# Designing a minibinder against a Gemella morbillorum transcriptional regulator

The binder covers a largely helical surface on its target, a helix-turn-helix transcriptional regulator from Gemella morbillorum. Leucines, methionines, alanines and a tryptophan make much of this surface greasy, with charged and polar residues around its edges.

The target sequence: MTLGKRIEEKRLAKNLKKKELAKLINVHDTLIGKYERDEVDLGLSKIKELARVLDTTPAFLMGWEDEQKEIDIANMVNDLMDNLNSNQVLMYSGEPMDEVTKDLVRASIEQAARIAMAHHKTENDD

The starting minibinder, 84 residues long: SARNRYMLKLARVFVEAAERSGDAESVLKLMVDNLRLLGFDRVYEKADRIYREGKAGGASNEAQSDAAMEVYLALRSYIRKEEQ

Backbone model:
Amino acid sequence: MTLGKRIEEKRLAKNLKKKELAKLINVHDTLIGKYERDEVDLGLSKIKELARVLDTTPAFLMGWEDEQKEIDIANMVNDLMDNLNSNQVLMYSGEPMDEVTKDLVRASIEQAARIAMAHHKTENDD
Amino acid sequence: SARNRYMLKLARVFVEAAERSGDAESVLKLMVDNLRLLGFDRVYEKADRIYREGKAGGASNEAQSDAAMEVYLALRSYIRKEEQ
């Protein structure tokens, strides 16, 4: 299910016509049809506005909640690490990623995980 | 392509981390740096501008988290156009 289909689903659930949704987010009414057919790459401002008006979240509209909210950063990090370490990631040129670049990407992934988990760190460490 | 899918997943990890972090600016910086490292130069240029403008303007942690999502959406748009 695409972003546009999730917009349509939420609009219909609220019994809103396309014209009514267009008025609520201050856009021309033909744009709603384009959004729902995925003909426009929506920016964050418009996605947040749609989510607010449709009583949903940007994450839902993006389809991230369809994968269960319990999917955590650790599982995504492990997958990214496995692909990086097995040389399954190629550069834009099609060439393999060199070892220096792999080390920097790996460090970035590790730091992102630490930053998120430091926010949940237990009091036992201090 | 596999590279595009990898970068989108990596970017998603950064967005999720930024939404949970008290230091979303640092996460956004990592995201920007990795766009350059993986050769997404056009997206990097936009992402670097978003980062610099937010930092210079004293953006709140919530605004920095929003900036990470903005960068993700720019990446997604770039990839969709490239794969057409």

Binder helices 1 and 2 lie against the target's C-terminal half, while helix 4 covers the stretch from the target's Asp38 to Trp64. All structures and outcomes here are predictions, with no experimental measurements behind them. Each variant is built on the incumbent, the best design so far, and compared with it. Substitutions always refer to the binder.

## Helix 4 and the target's Leu44 patch

What does Leu73Lys do in helix 4? Predicted affinity stays about the same, and the starting design remains the incumbent. The leucine rests on the target's Leu44, Ile47 and Met62, whereas the lysine lies against Trp64. The binder's Ser77 loses its hydrogen bond to the target's Asp41, but new contacts, including binder Arg76 with target Trp64, may compensate.

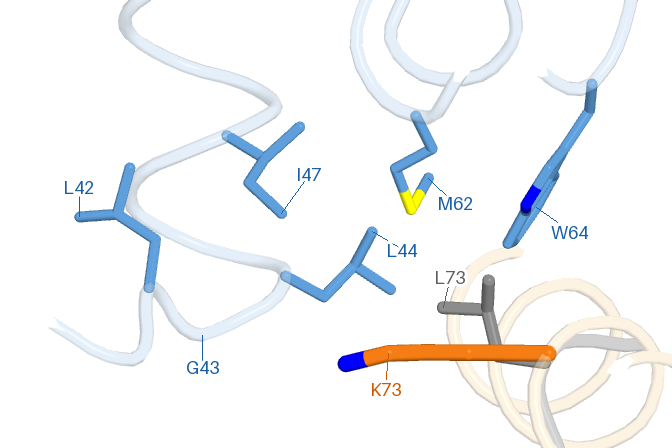
Leu73Lys near the target's Leu44, Ile47, Met62 and Trp64, with the old side chain gray, the new one orange and target residues blue. Only one of the repeated predictions is pictured each time, with dashes for its possible hydrogen bonds; the text counts only contacts that most of the models share.

How does Leu73Ala fare at the same position? It too ranks level with the incumbent and is set aside. Alanine only grazes the target's Met62, and the binder's Ser77 and Arg80 lose their polar links to the target's Asp41. The leucine's packing seems dispensable in this design.

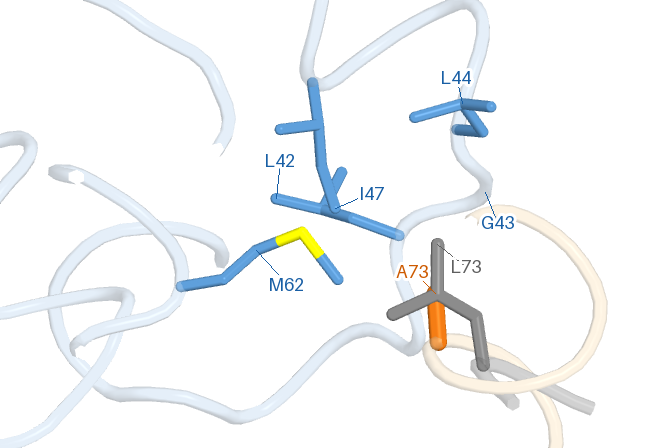
Leu73Ala beside the target's Leu44, Ile47 and Met62.

## Helices 1 and 2 along the target's surface

Does Arg12Leu, in helix 1, change anything? The calculation shows no real preference, so arginine stays. Leucine still lies against the target's Trp64 and Met76, but cannot make arginine's hydrogen bond to the Trp64 backbone or its salt bridge with Glu67. Nonpolar contact appears sufficient at this stage.

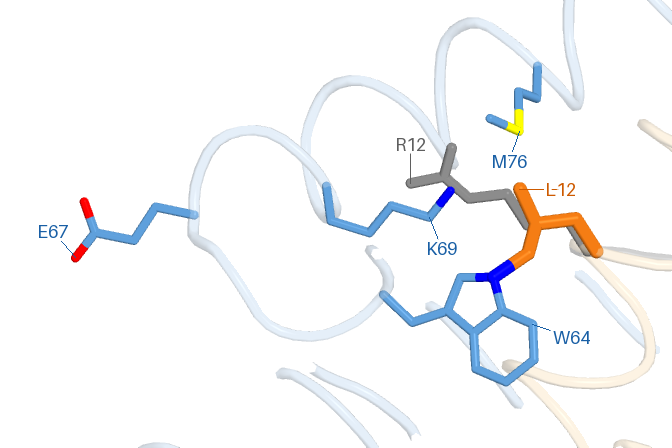
Arg12Leu with the target's Trp64, Glu67 and Met76.

What happens with Phe14Tyr/Ala17Lys, both in helix 1? The modelled interaction gets much weaker, and the pair is dropped. The original residues sit on the target's Ala112, with Phe14 also touching Ser108. In the variant the binder shifts: Tyr14 has no stable partner, Lys17 just brushes the target's Asn78, and the binder's Arg3 and Tyr6 lose contacts. Added bulk and polarity may suit this close fit poorly, though either substitution could be responsible.

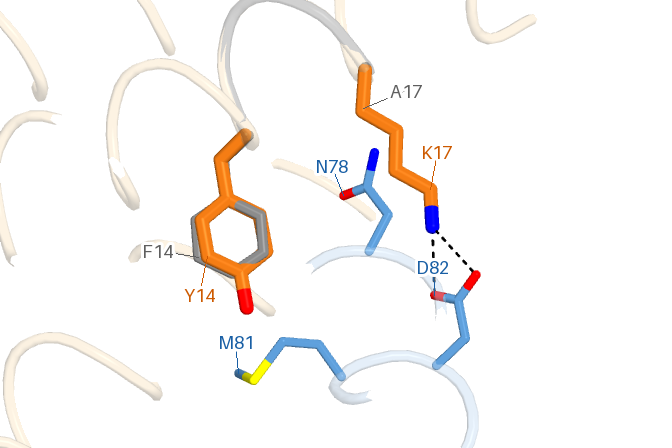
Phe14Tyr/Ala17Lys near the target's Asn78, Met81 and Asp82, with the old binder superimposed on the new pose.

And Phe14Leu/Leu37Met, spanning helices 1 and 2? Predicted affinity is essentially unchanged, and neither is kept. Leu14 holds on to the target's Ala112 but not Ser108, while Met37 adds the target's Thr101 to the existing Leu104 contact. The binder's Leu10 loses the target's Ile109. In this pairing, at least, position 14 need not be aromatic.

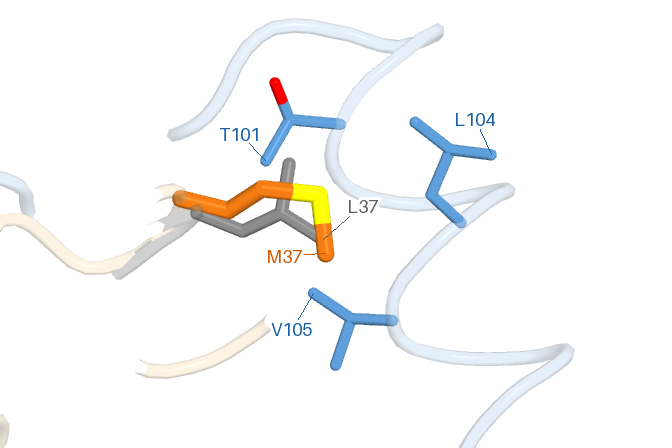
Leu37Met against the target's Thr101, Leu104 and Val105.

How does the calculation treat Tyr6Val/Leu30Tyr, in the same two helices? It strongly disfavors the pair, and the incumbent stands. Tyr6 normally hydrogen-bonds to the backbone of the target's Leu80 and nestles among Leu80, Asn83 and Val89, while Leu30 touches the target's Gln111. The variant cannot be placed reliably. Valine lacks tyrosine's reach and hydroxyl, and a ring at position 30 might crowd the interface, but the effects cannot be separated.

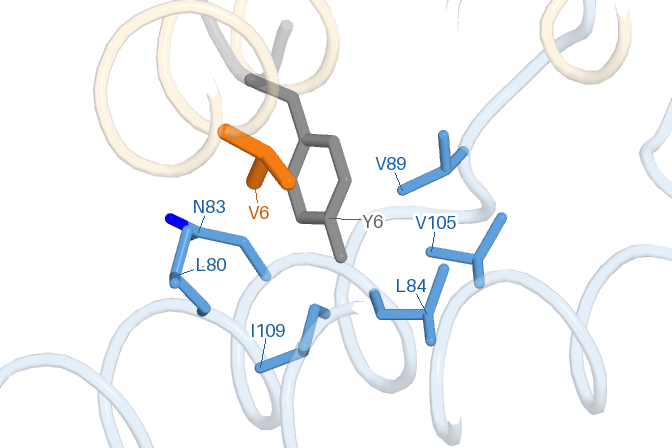
Tyr6Val among the target's Leu80, Asn83, Leu84 and Val89.

What follows from Phe14Pro in helix 1? The variant is predicted to bind far more weakly and is discarded. The phenylalanine rests on the target's Ser108 and Ala112; with proline, no trustworthy arrangement of the complex emerges. Since leucine is tolerated here alongside Leu37Met, the likely cause is proline's backbone, which cannot donate a helical hydrogen bond.

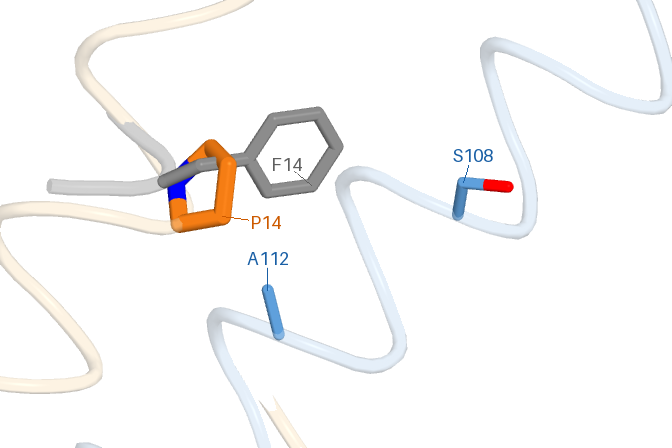
Phe14Pro opposite the target's Ser108 and Ala112.

## Helices 2 and 4 at the flanks

What comes of Leu73Asn in helix 4? The ranking barely moves, so leucine remains. Asparagine keeps the target's Met62, gives up Leu44 and Ile47, and hydrogen-bonds to the Leu42 backbone. The binder's Tyr72 gains a hydrogen bond to the target's Trp64, and its Lys81 pairs with the target's Asp41. Charged, small and polar replacements all seem acceptable here.

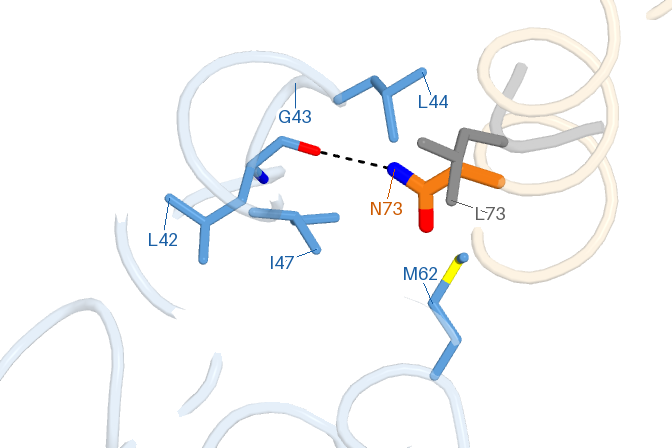
Leu73Asn near the target's Leu42, Leu44, Ile47 and Met62.

Does Ser26Met in helix 2 make a difference? Modelled binding is much as before, and the substitution is not adopted. Serine has no lasting contact with the target, while the longer methionine reaches the target's Gln111. Touching a polar side chain at the edge probably buries little greasy surface.

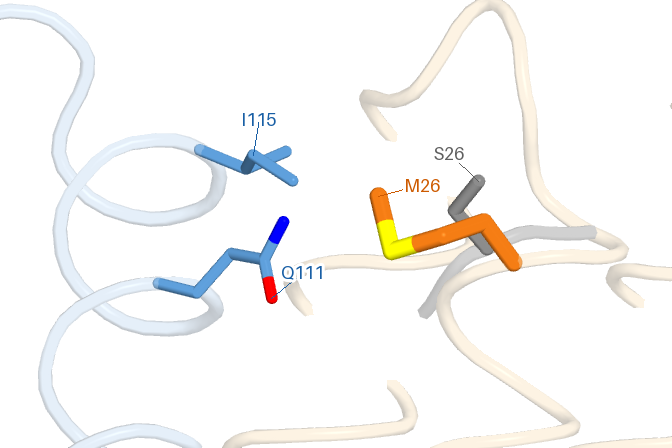
Ser26Met beside the target's Gln111 and Ile115.

Where does Val27Phe/Glu70Ala, in helices 2 and 4, rank? It ranks far lower and goes no further. In the incumbent, Val27 meets the target's Ile115 and Glu70 meets its Leu44. The variant's position on the target is too uncertain to read contacts from. The ring may be too large, or trimming the glutamate may cost packing; this pair cannot distinguish the two.

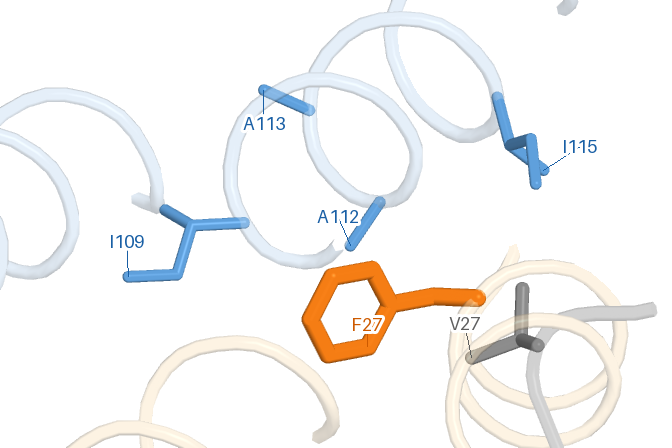
Val27Phe near the target's Ala112 and Ile115, with the variant overlaid on the earlier design's pose.

What about Ser77His in helix 4? Predicted affinity holds roughly steady, leaving the incumbent in place. Serine hydrogen-bonds to the target's Asp41, whereas histidine leans on Asp41 and bonds to the Leu42 backbone. One polar link to this loop apparently serves as well as another.

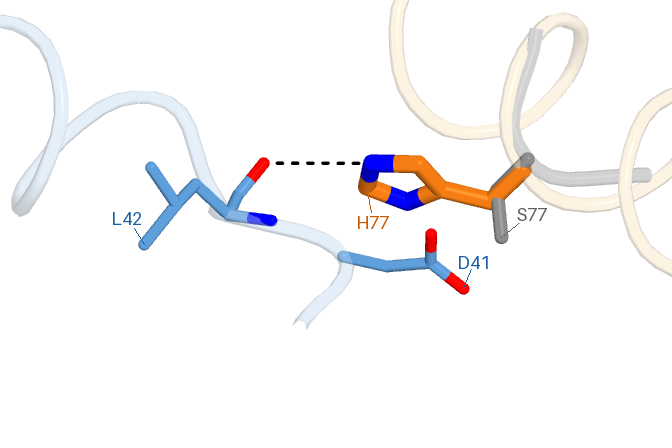
Ser77His at the target's Asp41 and Leu42.

## The helix 1 groove and the area around the target's Trp64

What is the effect of Val13Phe/Ala47Gly, in helices 1 and 3? Predicted affinity increases greatly, and this variant becomes the incumbent, carrying both substitutions forward. Valine touches only the target's Met76 and Leu80. Phenylalanine keeps these and reaches Ile73, Val77, Ile109, Ala112 and Ala113, bridging target helices across a hydrophobic groove. The binder's Tyr6 also picks up the target's Leu84.

Position 47 has no consistent target contact as either alanine or glycine. Filling the groove is therefore the plausible explanation, although neither substitution is tested alone.

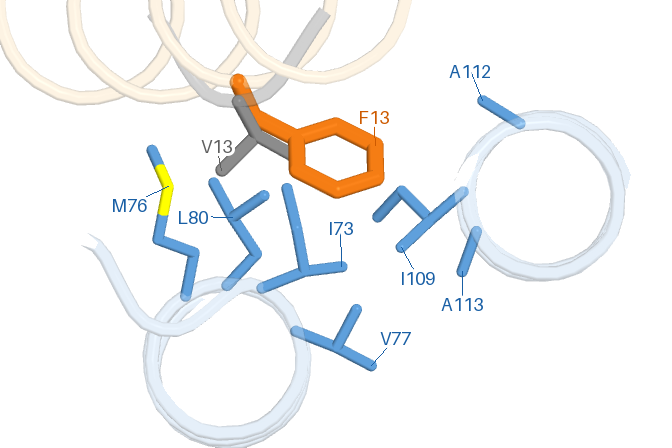
Val13Phe among the target's Ile73, Met76, Val77, Leu80, Ile109, Ala112 and Ala113.

How does Tyr72Leu in helix 4 compare? The modelled interaction gets weaker, so tyrosine is retained. In the new incumbent it lies against the target's Met62 and Trp64 and hydrogen-bonds to the latter. Leucine keeps only the Trp64 packing, although the binder's Arg76 now touches the target's Met62. The broad ring, its hydroxyl or both seem useful.

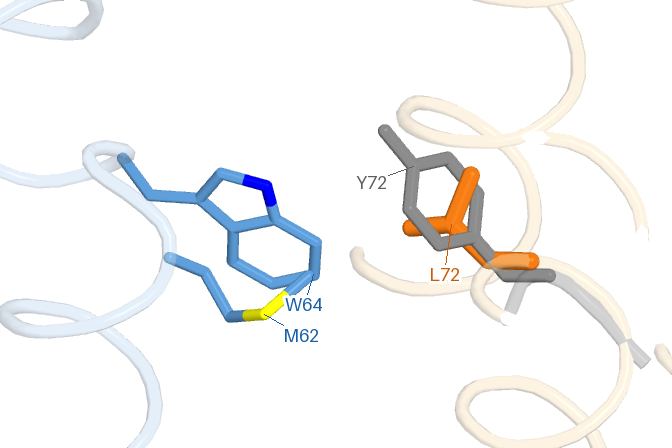
Tyr72Leu next to the target's Met62 and Trp64.

What does Arg12Glu bring to helix 1? It is disfavored by the calculation and not kept. Glutamate still touches the target's Trp64 and Met76 but loses the hydrogen bond to the Trp64 backbone, and the binder's Lys9 loses its salt bridge with the target's Asp79. Leucine forfeits the same hydrogen bond without penalty in the starting design, so negative charge near the target's Glu65 and Glu67 may be the problem, though the backgrounds differ.

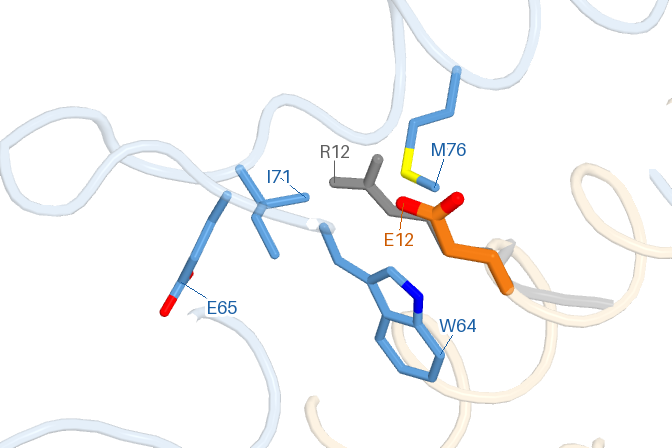
Arg12Glu near the target's Trp64, Glu65, Ile71 and Met76.

And Arg12Lys/Arg20Ala, along the same helix? Predicted affinity decreases, and both arginines stay. Lys12 keeps the positive charge and touches the target's Trp64, but loses the backbone hydrogen bond and the Met76 contact. Arg20 lies on the target's Ile71 and Ile73 in this incumbent, whereas alanine merely skims Ala116, His119 and His120. Lost packing at either position could account for the decline.

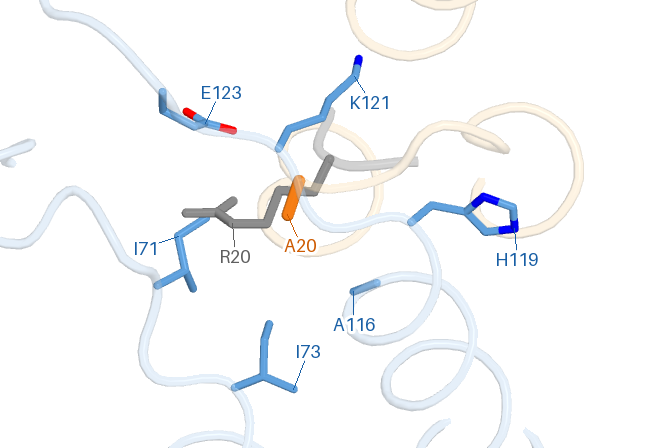
Arg20Ala near the target's Ile71, Ile73, Ala116 and His119.

## Helix 4 over the target's Leu44, Pro58 and Met62

How does Asp66Trp/Tyr72Ile perform in helix 4? It is predicted to bind more weakly and is passed over. Tryptophan spreads across the target's Leu44, Lys48 and Pro58 but gives up aspartate's salt bridge with Lys48. Ile72, like leucine before it, loses the target's Met62 and the hydrogen bond to Trp64. That loss might suffice, leaving the tryptophan's own effect unknown.

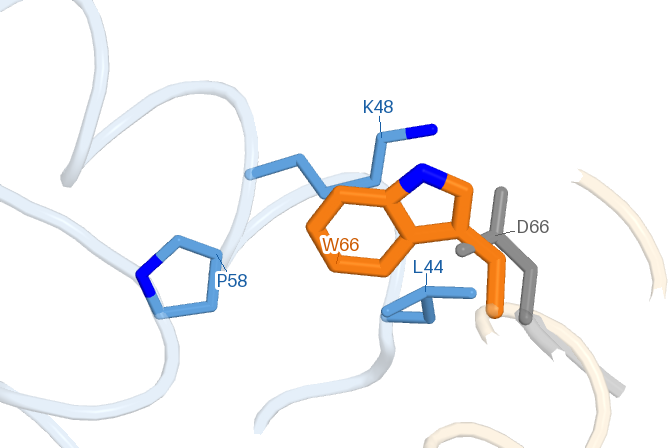
Asp66Trp against the target's Leu44, Lys48 and Pro58.

What does the calculation make of Glu70His, a turn along from position 66? The variant ranks lower, so glutamate remains. Both side chains touch the target's Leu44. Elsewhere, the binder's Leu38, Phe40 and Val43 gain contacts with the target's Tyr92, while its Arg3, Tyr72 and Leu73 lose the target's Met91, Met62 and Gly43, respectively. These scattered changes offer no clear explanation.

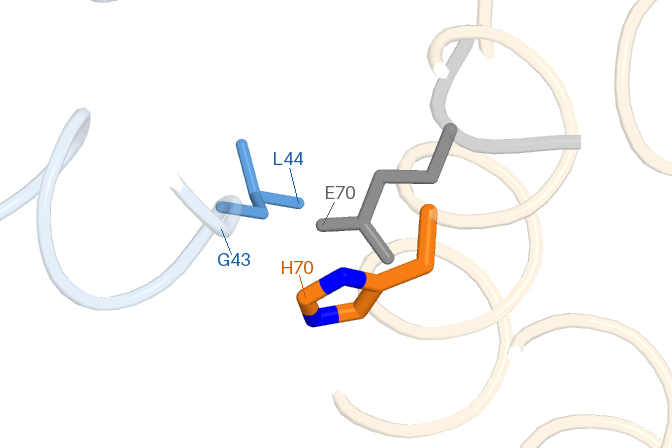
Glu70His by the target's Gly43 and Leu44, with the old binder superimposed on the new pose.

What happens with Met69Phe, next door in helix 4? This variant is predicted to bind more tightly and becomes the incumbent. Methionine touches the target's Leu44 and Trp64; phenylalanine keeps both and adds Pro58 and Met62. The gain belongs to this substitution alone, probably because the broad, rigid ring covers the hydrophobic patch more completely.

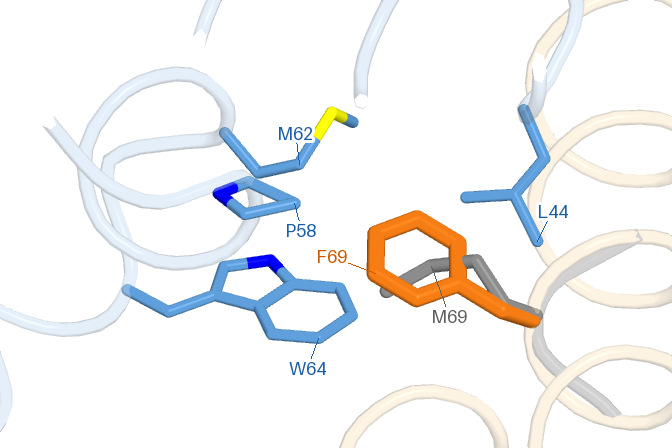
Met69Phe among the target's Leu44, Pro58, Met62 and Trp64.

## The whole interface

The best design carries Val13Phe/Ala47Gly/Met69Phe. It ranks far higher than the starting design, and its interface is modelled with confidence.

Its sequence: SARNRYMLKLARFFVEAAERSGDAESVLKLMVDNLRLLGFDRVYEKGDRIYREGKAGGASNEAQSDAAFEVYLALRSYIRKEEQ

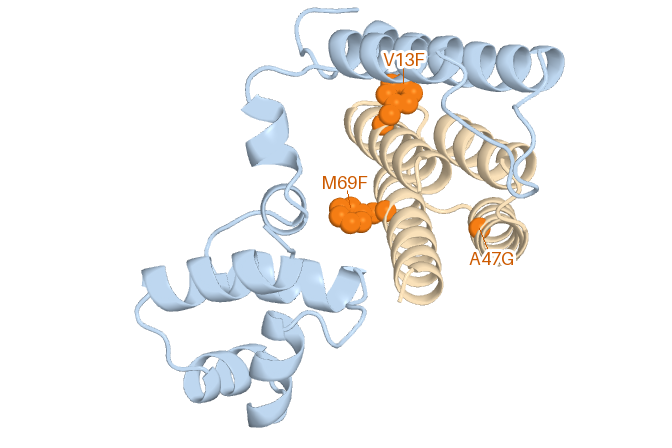
The final complex, with the target pale blue, the binder pale orange and the side chains that differ from the start as orange spheres.

The predictions favor large hydrophobic side chains at two sites. Binder Phe13 fills the groove lined by the target's Met76, Leu80, Ile109 and Ala112, though its benefit is seen only together with Ala47Gly. Binder Phe69 covers the target's Leu44, Pro58, Met62 and Trp64.

Around them, the predictions favor keeping the binder's Tyr72 over an aliphatic residue, Glu70 over histidine, and arginine over glutamate at position 12. Position 14 appears to want a helix-compatible nonpolar side chain. Binder positions 26, 73 and 77 tolerate the replacements tried in the starting design, without gain.

The clearest things to avoid are proline at position 14 and negative charge at position 12. Evidence from paired substitutions also suggests caution about shrinking the binder's Tyr6 or Arg20, enlarging its Ala17, Val27 or Leu30, or giving up its Asp66 salt bridge. Extra contacts alone do not raise predicted affinity; the favored variants put an aromatic ring where several nonpolar target residues can meet it.